Q: A phenylalanine sits on a helix of the target, a DUF3173 domain-containing protein from Enterococcus, with a minibinder modelled against its ring. These are the sequences.

Target: MEKELDVMVSRSDLIEIGFKPTQASNMLKKSKEYLVKVEGVSFYDNRQINVVPARIIEKLFHIQISKREV

Starting binder: MSVKEELRELKEEAEEALEKGEEDEVKEKIYEFLDILKENADSSKSYRDAAAVLRYLVRQLERSGKRRKRFKNIISIMQAIIKNV

Folding the sequences together gives this model.
């Protein structure tokens, strides 16, 4: 069920994964643009919002970052 | 009292507490704010996304040694949430 909140990622989280700072910034920028323009979530059209759902990063950049199995 | 009025009141109380250096009170008001967002998350995507953002920031706060700077950032985000939910 979709009652659970999205797992969120920041620029720092992306850098920890291995992306260069410029790449991480661009990924956030594109994710926010997608959320605003495609999903219609104007909440993300705000410079102070610097986290995005991991699912959006995974969708746009074809990677998996939200699942950790040990 | 409306949900937005409750959110504004909590944000103002957090600001006052921060000015007084009462960090436990700041944290309490932030958690109350987050609870209200969660209570409204099923009926509103804006509240759902806002709750996810604030929850992330609260978790970062609990890990950080720079709590005053993080409190100011969180309060600023609380204001942005009020404007957009």
């Amino acid at each position: 069920m979709e009652k659970e909140l999205d797992v969120m990622v920041s620029r720092s989280d992306l850098i920890e994964i291995g992306f260069k700072p410029t790449q991480a910034s661009n990924m956030l920028k594109k994710s926010k643009e997608y959320l605003v323009k495609v999903e219609g979530v104007s909440f993300y059209d705000n410079r102070q919002i610097n986290v995005v759902p991991a699912r959006i990063i995974e969708k746009l950049f074809h990677i998996q970052i939200s699942k950790r199995e040990v | 009292m409306s949900v937005k009025e409750e959110l504004r009141e909590l944000k103002e109380e957090a600001e006052e507490a921060l000015e007084k250096g009462e960090e436990d009170e700041v944290k309490e008001k932030i958690y109350e704010f987050l609870d209200i967002l969660k209570e409204n998350a099923d009926s509103s995507k804006s509240y759902r996304d806002a709750a996810a953002v604030l929850r992330y920031l609260v978790r970062q706060l609990e890990r950080s040694g720079k709590r005053r700077k993080r409190f100011k950032n969180i309060i600023s985000i609380m204001q942005a949430i009020i404007k957009n939910v």

How do they meet?

A: The binder's third and fourth helices gather around that ring, the target's Phe43, while its second and third helices reach the target's N-terminal loop. All structures and outcomes here are computed, not measured. Each step mutates the current lead, the best design so far, and is compared with it.

Q: Does Ala52→Leu, in the binder's third helix, hurt predicted binding?

A: Yes, severely. Ala52 rests against the target's Met8, and with leucine there is no reliable bound arrangement to inspect. The branched side chain may simply need more room than there is. The starting design remains the lead.

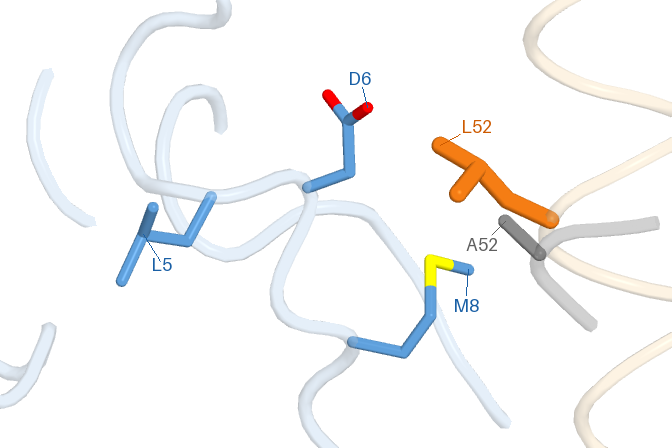
Ala52→Leu beside target Leu5, Asp6 and Met8, with the old side chain gray, the new one orange and target residues blue. Here and below, any dashes link polar atoms that lie close in one sampled model; only those that persist from model to model count as bonds in the text.

Q: Does Asn84→His, at the end of the fourth helix, weaken the modelled interaction?

A: No, the interaction tightens. Both residues touch the target's Phe43, but histidine's flat ring plausibly makes a better partner for an aromatic side chain. Farther away, binder Asp42 gains hydrogen bonding with target Lys3. His84 is carried forward.

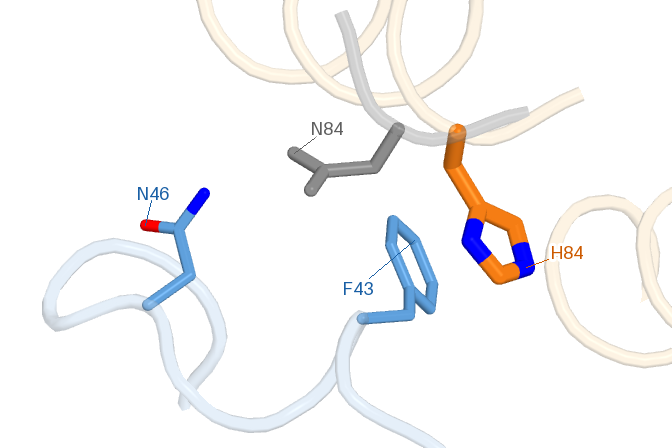
Asn84→His with target Phe43 and Asn46.

Q: Is predicted binding lower or higher after Ile77→Met, in the same helix?

A: Lower. Methionine meets the same target residues, Gln48 and Ile49, but binder Asp42 loses its hydrogen bonding to target Lys3. Isoleucine's compact, stiffer shape may fit this loop better than a flexible chain does. Ile77 stays.

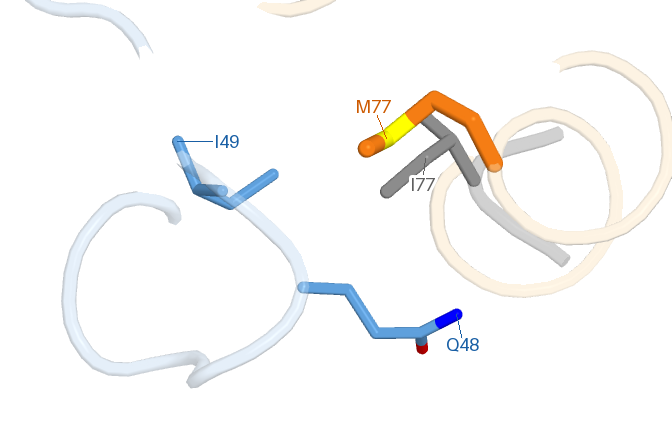
Ile77→Met with target Gln48 and Ile49.

Q: With His84 now in place, does Ala52→Leu hurt expected binding?

A: Yes, again by a wide margin. This time a pose emerges, with leucine against the target's Asp6 where alanine lay on Met8. Binder Asn73 gains a hydrogen bond to target Gln48, but Asp42 loses its bonding to target Lys3. Extra bulk seems to disturb the fit, so alanine stays.

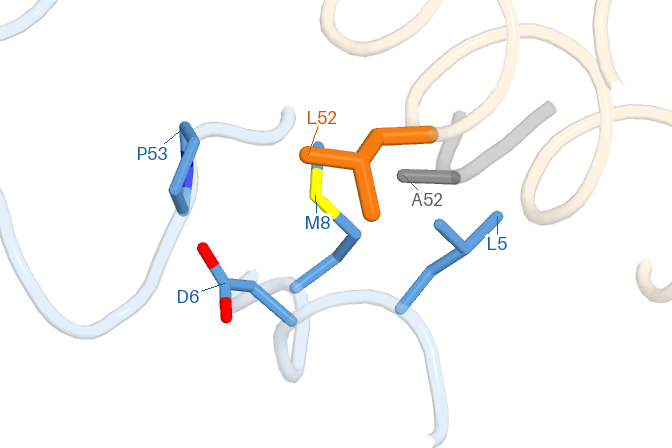
Ala52→Leu with target Leu5, Asp6, Met8 and Pro53.

Q: Does Asp42→Phe, in the second helix, weaken the predicted interaction?

A: No, it is essentially unaffected. Aspartate touches the target's Glu2 and hydrogen-bonds to Lys3, whereas phenylalanine lies on Met1. Binder Lys38 gains a salt bridge to target Glu2, which may offset the loss. The lead keeps Asp42.

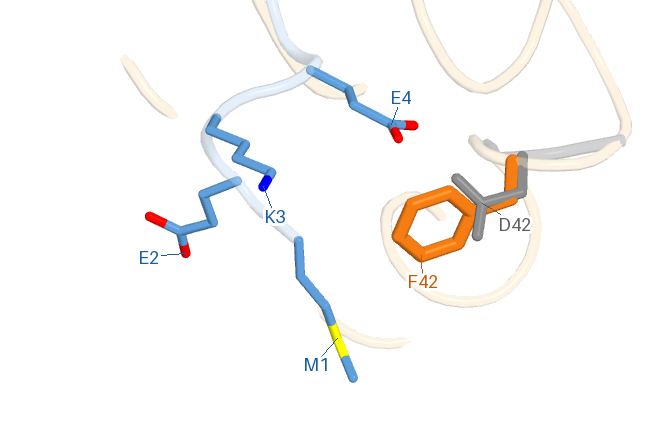
Asp42→Phe with target Met1, Glu2, Lys3 and Glu4.

Q: Is modelled binding lower or higher after His84→Asp?

A: Much lower. Aspartate still touches the target's Phe43 and adds a hydrogen bond to Ser42, while binder Asp42 loses its bonding to target Lys3. A small charged group is probably a poor replacement for a ring against Phe43. His84 is retained.

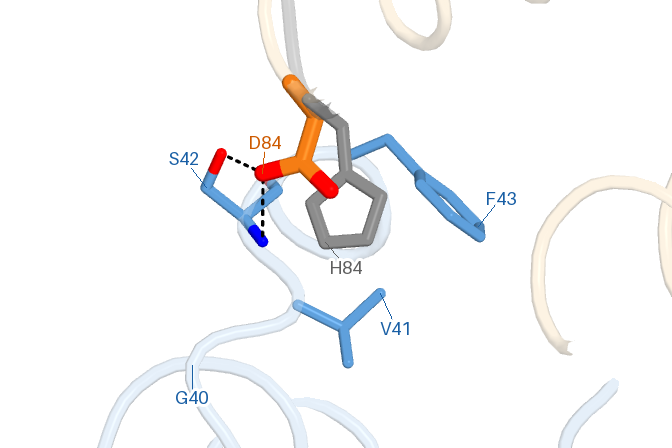
His84→Asp with target Gly40, Val41, Ser42 and Phe43, the old binder laid onto the new pose.

Q: Does Asp49→Ser/Ile77→Val, spanning the third and fourth helices, hurt predicted binding?

A: Yes, it does. Serine removes a negative charge near the target's Asp6 and touches Phe43, while valine keeps isoleucine's contacts with target Gln48 and Ile49. Binder His84 reaches target Ser42, but Ile81 leaves Phe43. Smaller side chains may fill the interface less well, though neither mutation can be blamed alone. Neither is kept.

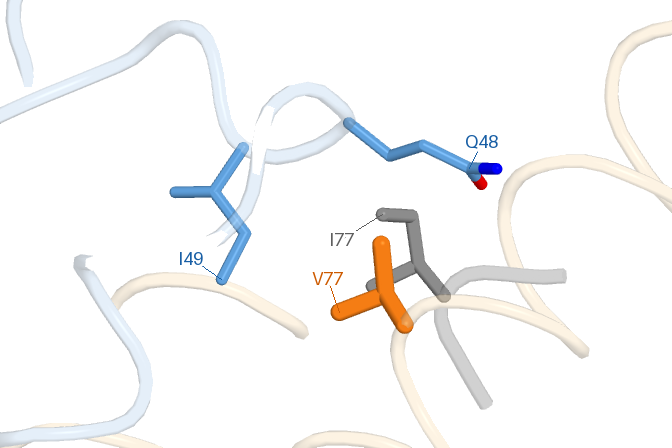
The Ile77→Val part of the pair, with target Gln48 and Ile49.

Q: Does Ala41→Phe, in the second helix, weaken the computed interaction?

A: Yes, greatly. Alanine only grazes the target's Leu5. Phenylalanine presses on both Glu4 and Leu5, and neighboring binder Asp42 loses its hydrogen bonding to target Lys3. The ring may be pushing the loop out of place. Ala41 stays.

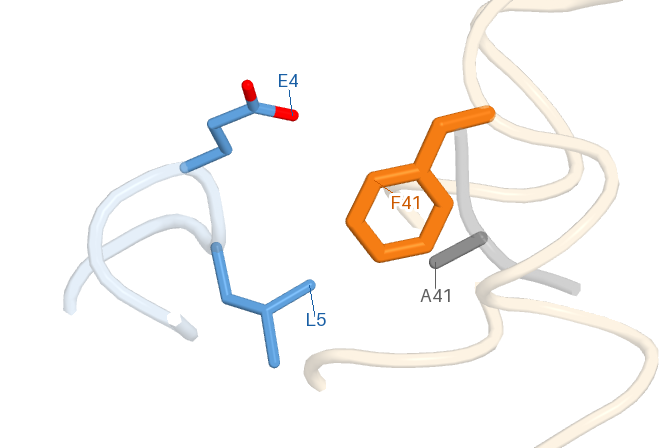
Ala41→Phe with target Glu4 and Leu5.

Q: Is expected binding lower or higher after Asp49→Trp?

A: Far lower. Tryptophan removes the like-charge pairing with the target's Asp6 and reaches Leu35, Val41, Tyr44 and Pro53, which sounds attractive. Binder Arg48 also bonds to the backbone of target Glu4, but Asp42 loses its bonding to target Lys3. Accommodating so large a ring may cost more than its contacts repay. The lead is unchanged.

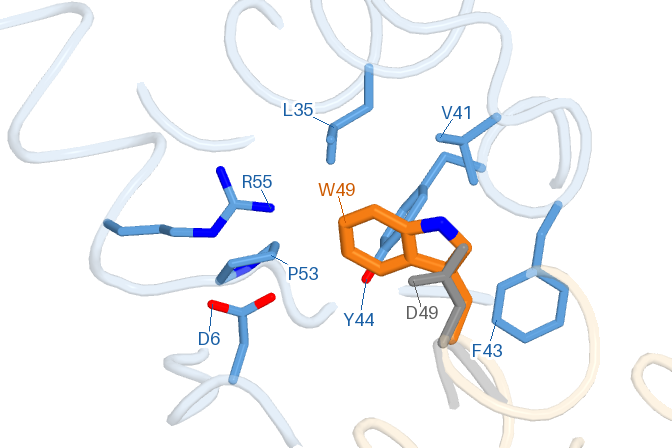
Asp49→Trp with target Asp6, Leu35, Val41, Tyr44 and Pro53.

Q: Does Ala51→Glu, in the third helix, hurt modelled binding?

A: Yes, badly. Both residues lie against the target's Leu5, so the mutation puts a larger, charged group on a hydrophobic side chain, a likely source of the penalty. Binder Asp42 also loses a hydrogen bond to the backbone of target Lys3, and new contacts from the fourth helix do not compensate. Ala51 stays.

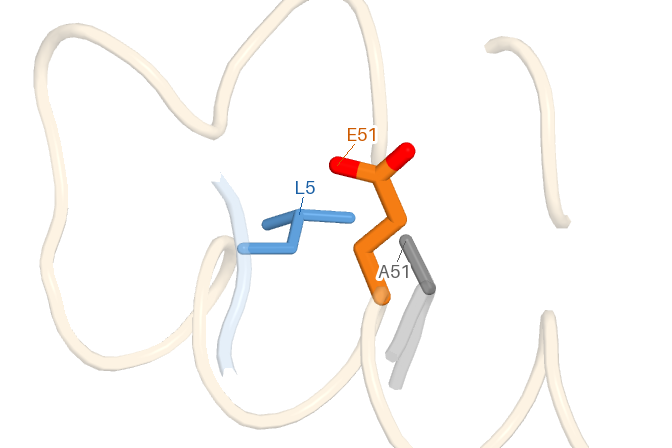
Ala51→Glu with target Leu5.

Q: Does Ala80→Thr, in the fourth helix, weaken the predicted interaction?

A: No, it is about the same. Alanine just brushes the target's Phe43 and Asn46, while threonine sits against Phe43 and hydrogen-bonds to Gln48. The contacts do not explain why this brings no gain. Threonine is not adopted.

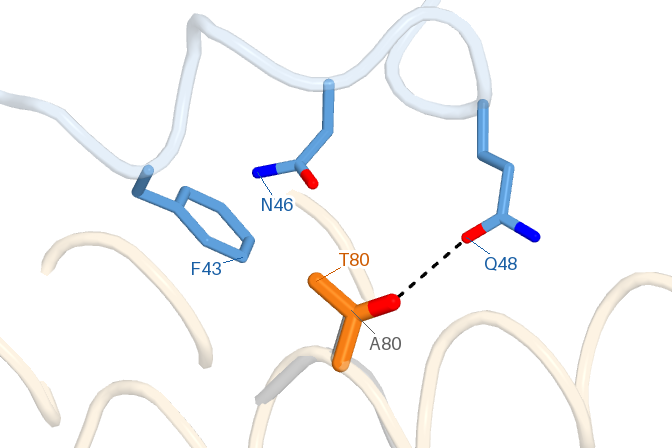
Ala80→Thr with target Phe43, Asn46 and Gln48.

Q: Is computed binding lower or higher after Arg55→Gln/Asn73→Ala?

A: Higher. In the third helix, glutamine keeps arginine's contact with the target's Leu5 but gives up its hydrogen bond to the Asp6 backbone. In the fourth, alanine settles against target Gln48, where asparagine had no consistent partner. Shorter side chains may let the helices seat more closely, but the credit cannot be divided. Both mutations enter the current lead.

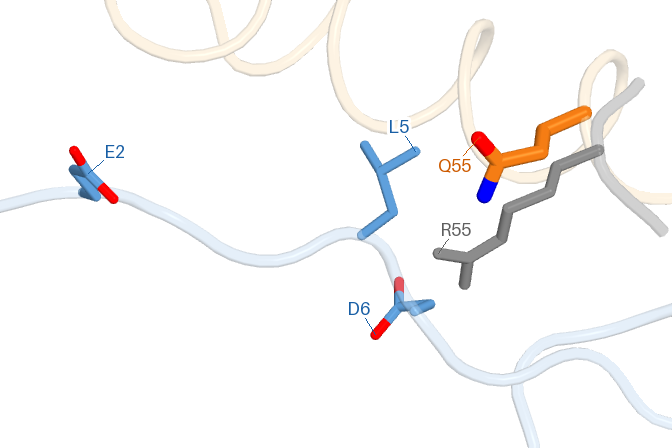
The Arg55→Gln part of the pair, with target Glu2, Leu5 and Asp6.

Q: Does Ala52→Phe/Ala80→Phe hurt predicted binding?

A: Yes, drastically. In the current lead these alanines touch the target's Asp6 and Phe43, respectively, and with both enlarged no trustworthy complex emerges. Crowding at binder position 52 would agree with the leucine results, but the effect of phenylalanine at 80 is not isolated. The pair is discarded.

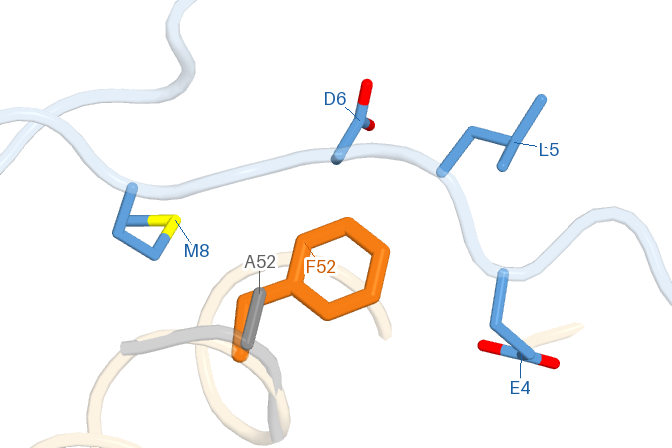
The Ala52→Phe part of the pair, with target Glu4, Leu5, Asp6 and Met8.

Q: Does Asp49→His weaken the modelled interaction?

A: Yes, it weakens it. Aspartate now lies against the target's Val41 and Phe43, still near Asp6. Histidine keeps Val41 but trades Phe43 for packing and a hydrogen bond with Tyr44. Nearby, binder Lys45 swaps its salt bridge with target Glu39 for a bond to that residue's backbone. These shifts may outweigh any relief of charge repulsion. Asp49 stays.

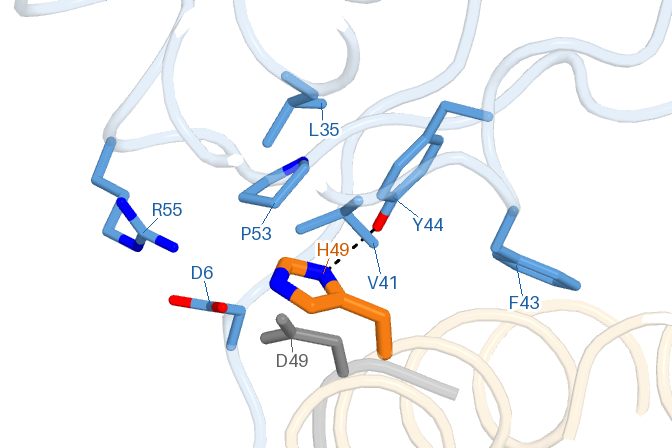
Asp49→His with target Asp6, Val41, Phe43 and Tyr44.

Q: Is predicted binding lower or higher after Ala80→Asp?

A: Higher. Aspartate preserves the contact with the target's Phe43 and adds packing and a hydrogen bond with Asn46. The backbone of binder Ser76 also bonds to that asparagine. Threonine's bond to target Gln48 brought no gain in an earlier lead, so the choice of partner may matter: a carboxylate is a good acceptor for the Asn46 amide. Asp80 is carried forward.

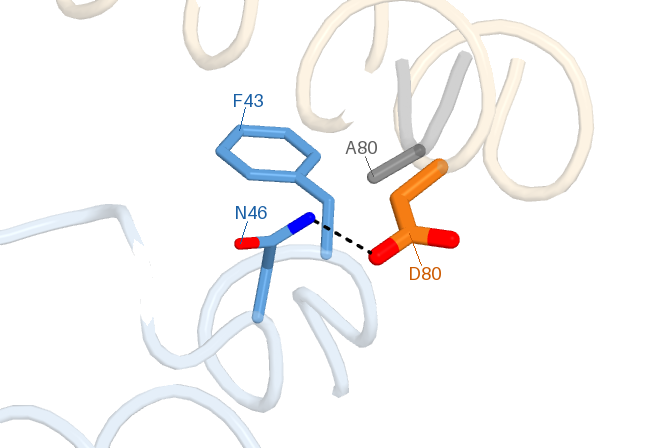
Ala80→Asp with target Phe43 and Asn46.

Q: Does Ile81→Arg, next door, hurt expected binding?

A: Yes, heavily. Isoleucine provides a hydrophobic surface for the target's Phe43, and with arginine the binder has no dependable placement. A long, charged side chain probably disrupts the nonpolar cradle around the ring. Ile81 stays.

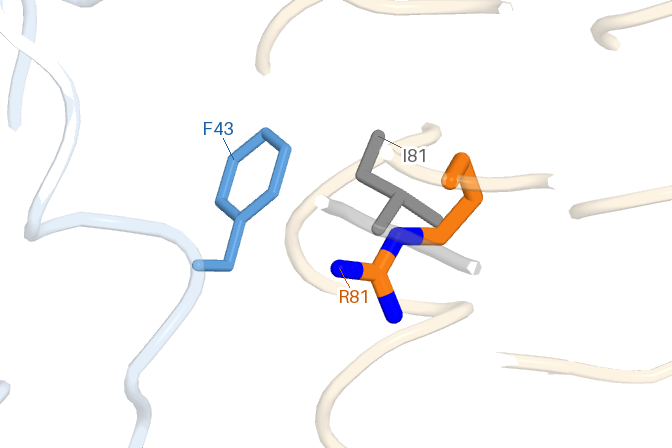
Ile81→Arg with target Phe43.

Q: Does Asp49→Phe weaken the computed interaction?

A: Yes, sharply. Phenylalanine keeps aspartate's contacts with the target's Val41 and Phe43 and extends to Leu35 and Pro53. However, binder Ala52 leaves target Asp6, and the backbone of binder Ser76 loses its bond to target Asn46. As with tryptophan, a large ring here seems to unsettle the fit elsewhere. Asp49 is retained.

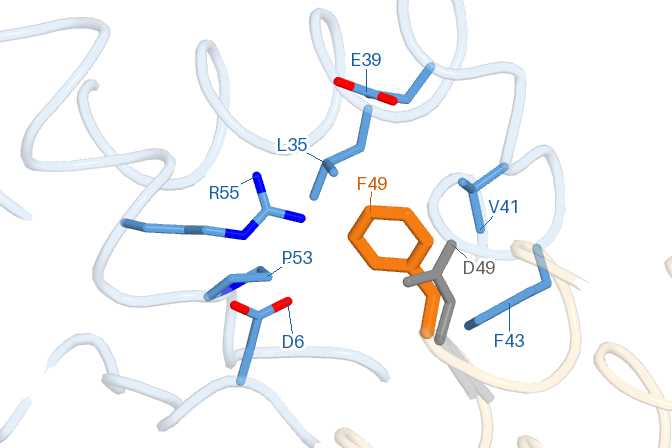
Asp49→Phe with target Asp6, Leu35, Val41, Phe43 and Pro53.

Q: Is modelled binding lower or higher after Ser76→Thr, in the fourth helix?

A: Neither; it is essentially the same. Both residues hydrogen-bond to the target's Asn46 through backbone and side chain, which probably explains the tolerance. Binder Asp80 loses its packing on Asn46 at no evident cost. The lead keeps serine.

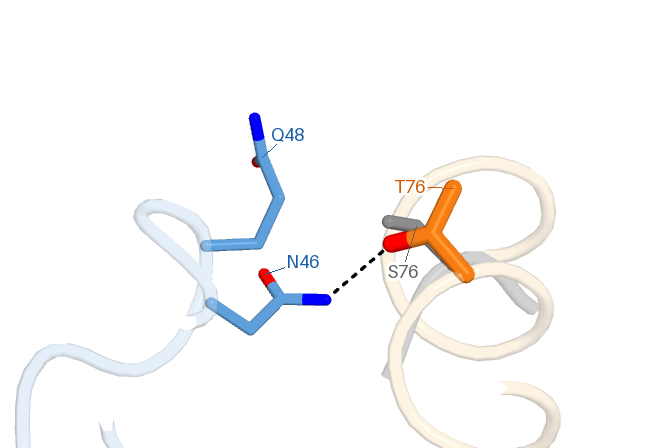
Ser76→Thr with target Asn46 and Gln48.

Q: Which design comes out best overall?

A: The one carrying Arg55→Gln/Asn73→Ala/Ala80→Asp/Asn84→His. Its interface is confidently modelled, and it is predicted to bind far better than the starting design.

Final binder: MSVKEELRELKEEAEEALEKGEEDEVKEKIYEFLDILKENADSSKSYRDAAAVLQYLVRQLERSGKRRKRFKAIISIMQDIIKHV

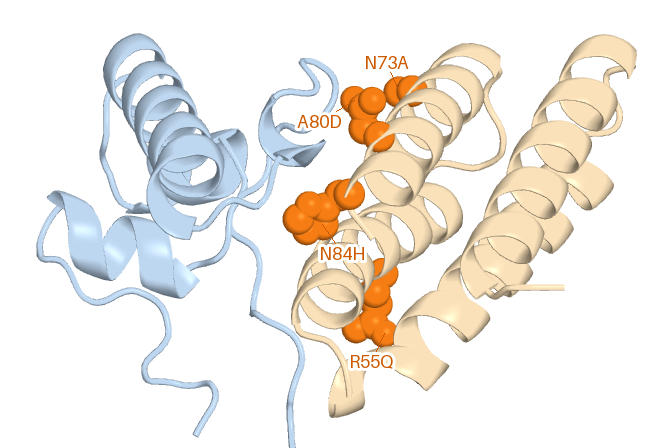
The whole final complex, with the target pale blue, the binder pale orange and side chains that differ from the start as orange spheres.

Q: What does this target want from a binder?

A: The predictions favor a close-fitting cradle for the target's Phe43, with nonpolar binder residues Ala50, Val53 and Ile81 and a histidine at 84 along its edge. Binder Ile77 suits the target's Gln48 and Ile49, and Tyr56 covers target Met8 and Val51, though that tyrosine is never varied.

Around this core, they favor short polar side chains facing the target's Asn46: aspartate at binder position 80, and serine or threonine at 76. Gln55 and Ala73 are favored as a pair. Along the target's N-terminal loop, binder positions 41, 51 and 52 do best as alanine, while 42 accepts either aspartate or phenylalanine.

The things to avoid are bulk at binder positions 41 and 52, glutamate at 51, methionine at 77, arginine at 81 and aspartate at 84. Rings at 49 are also disfavored. Although aspartate there sits near the target's Asp6, every design that replaces it is predicted to bind less well, even when the new side chain reaches more of the target.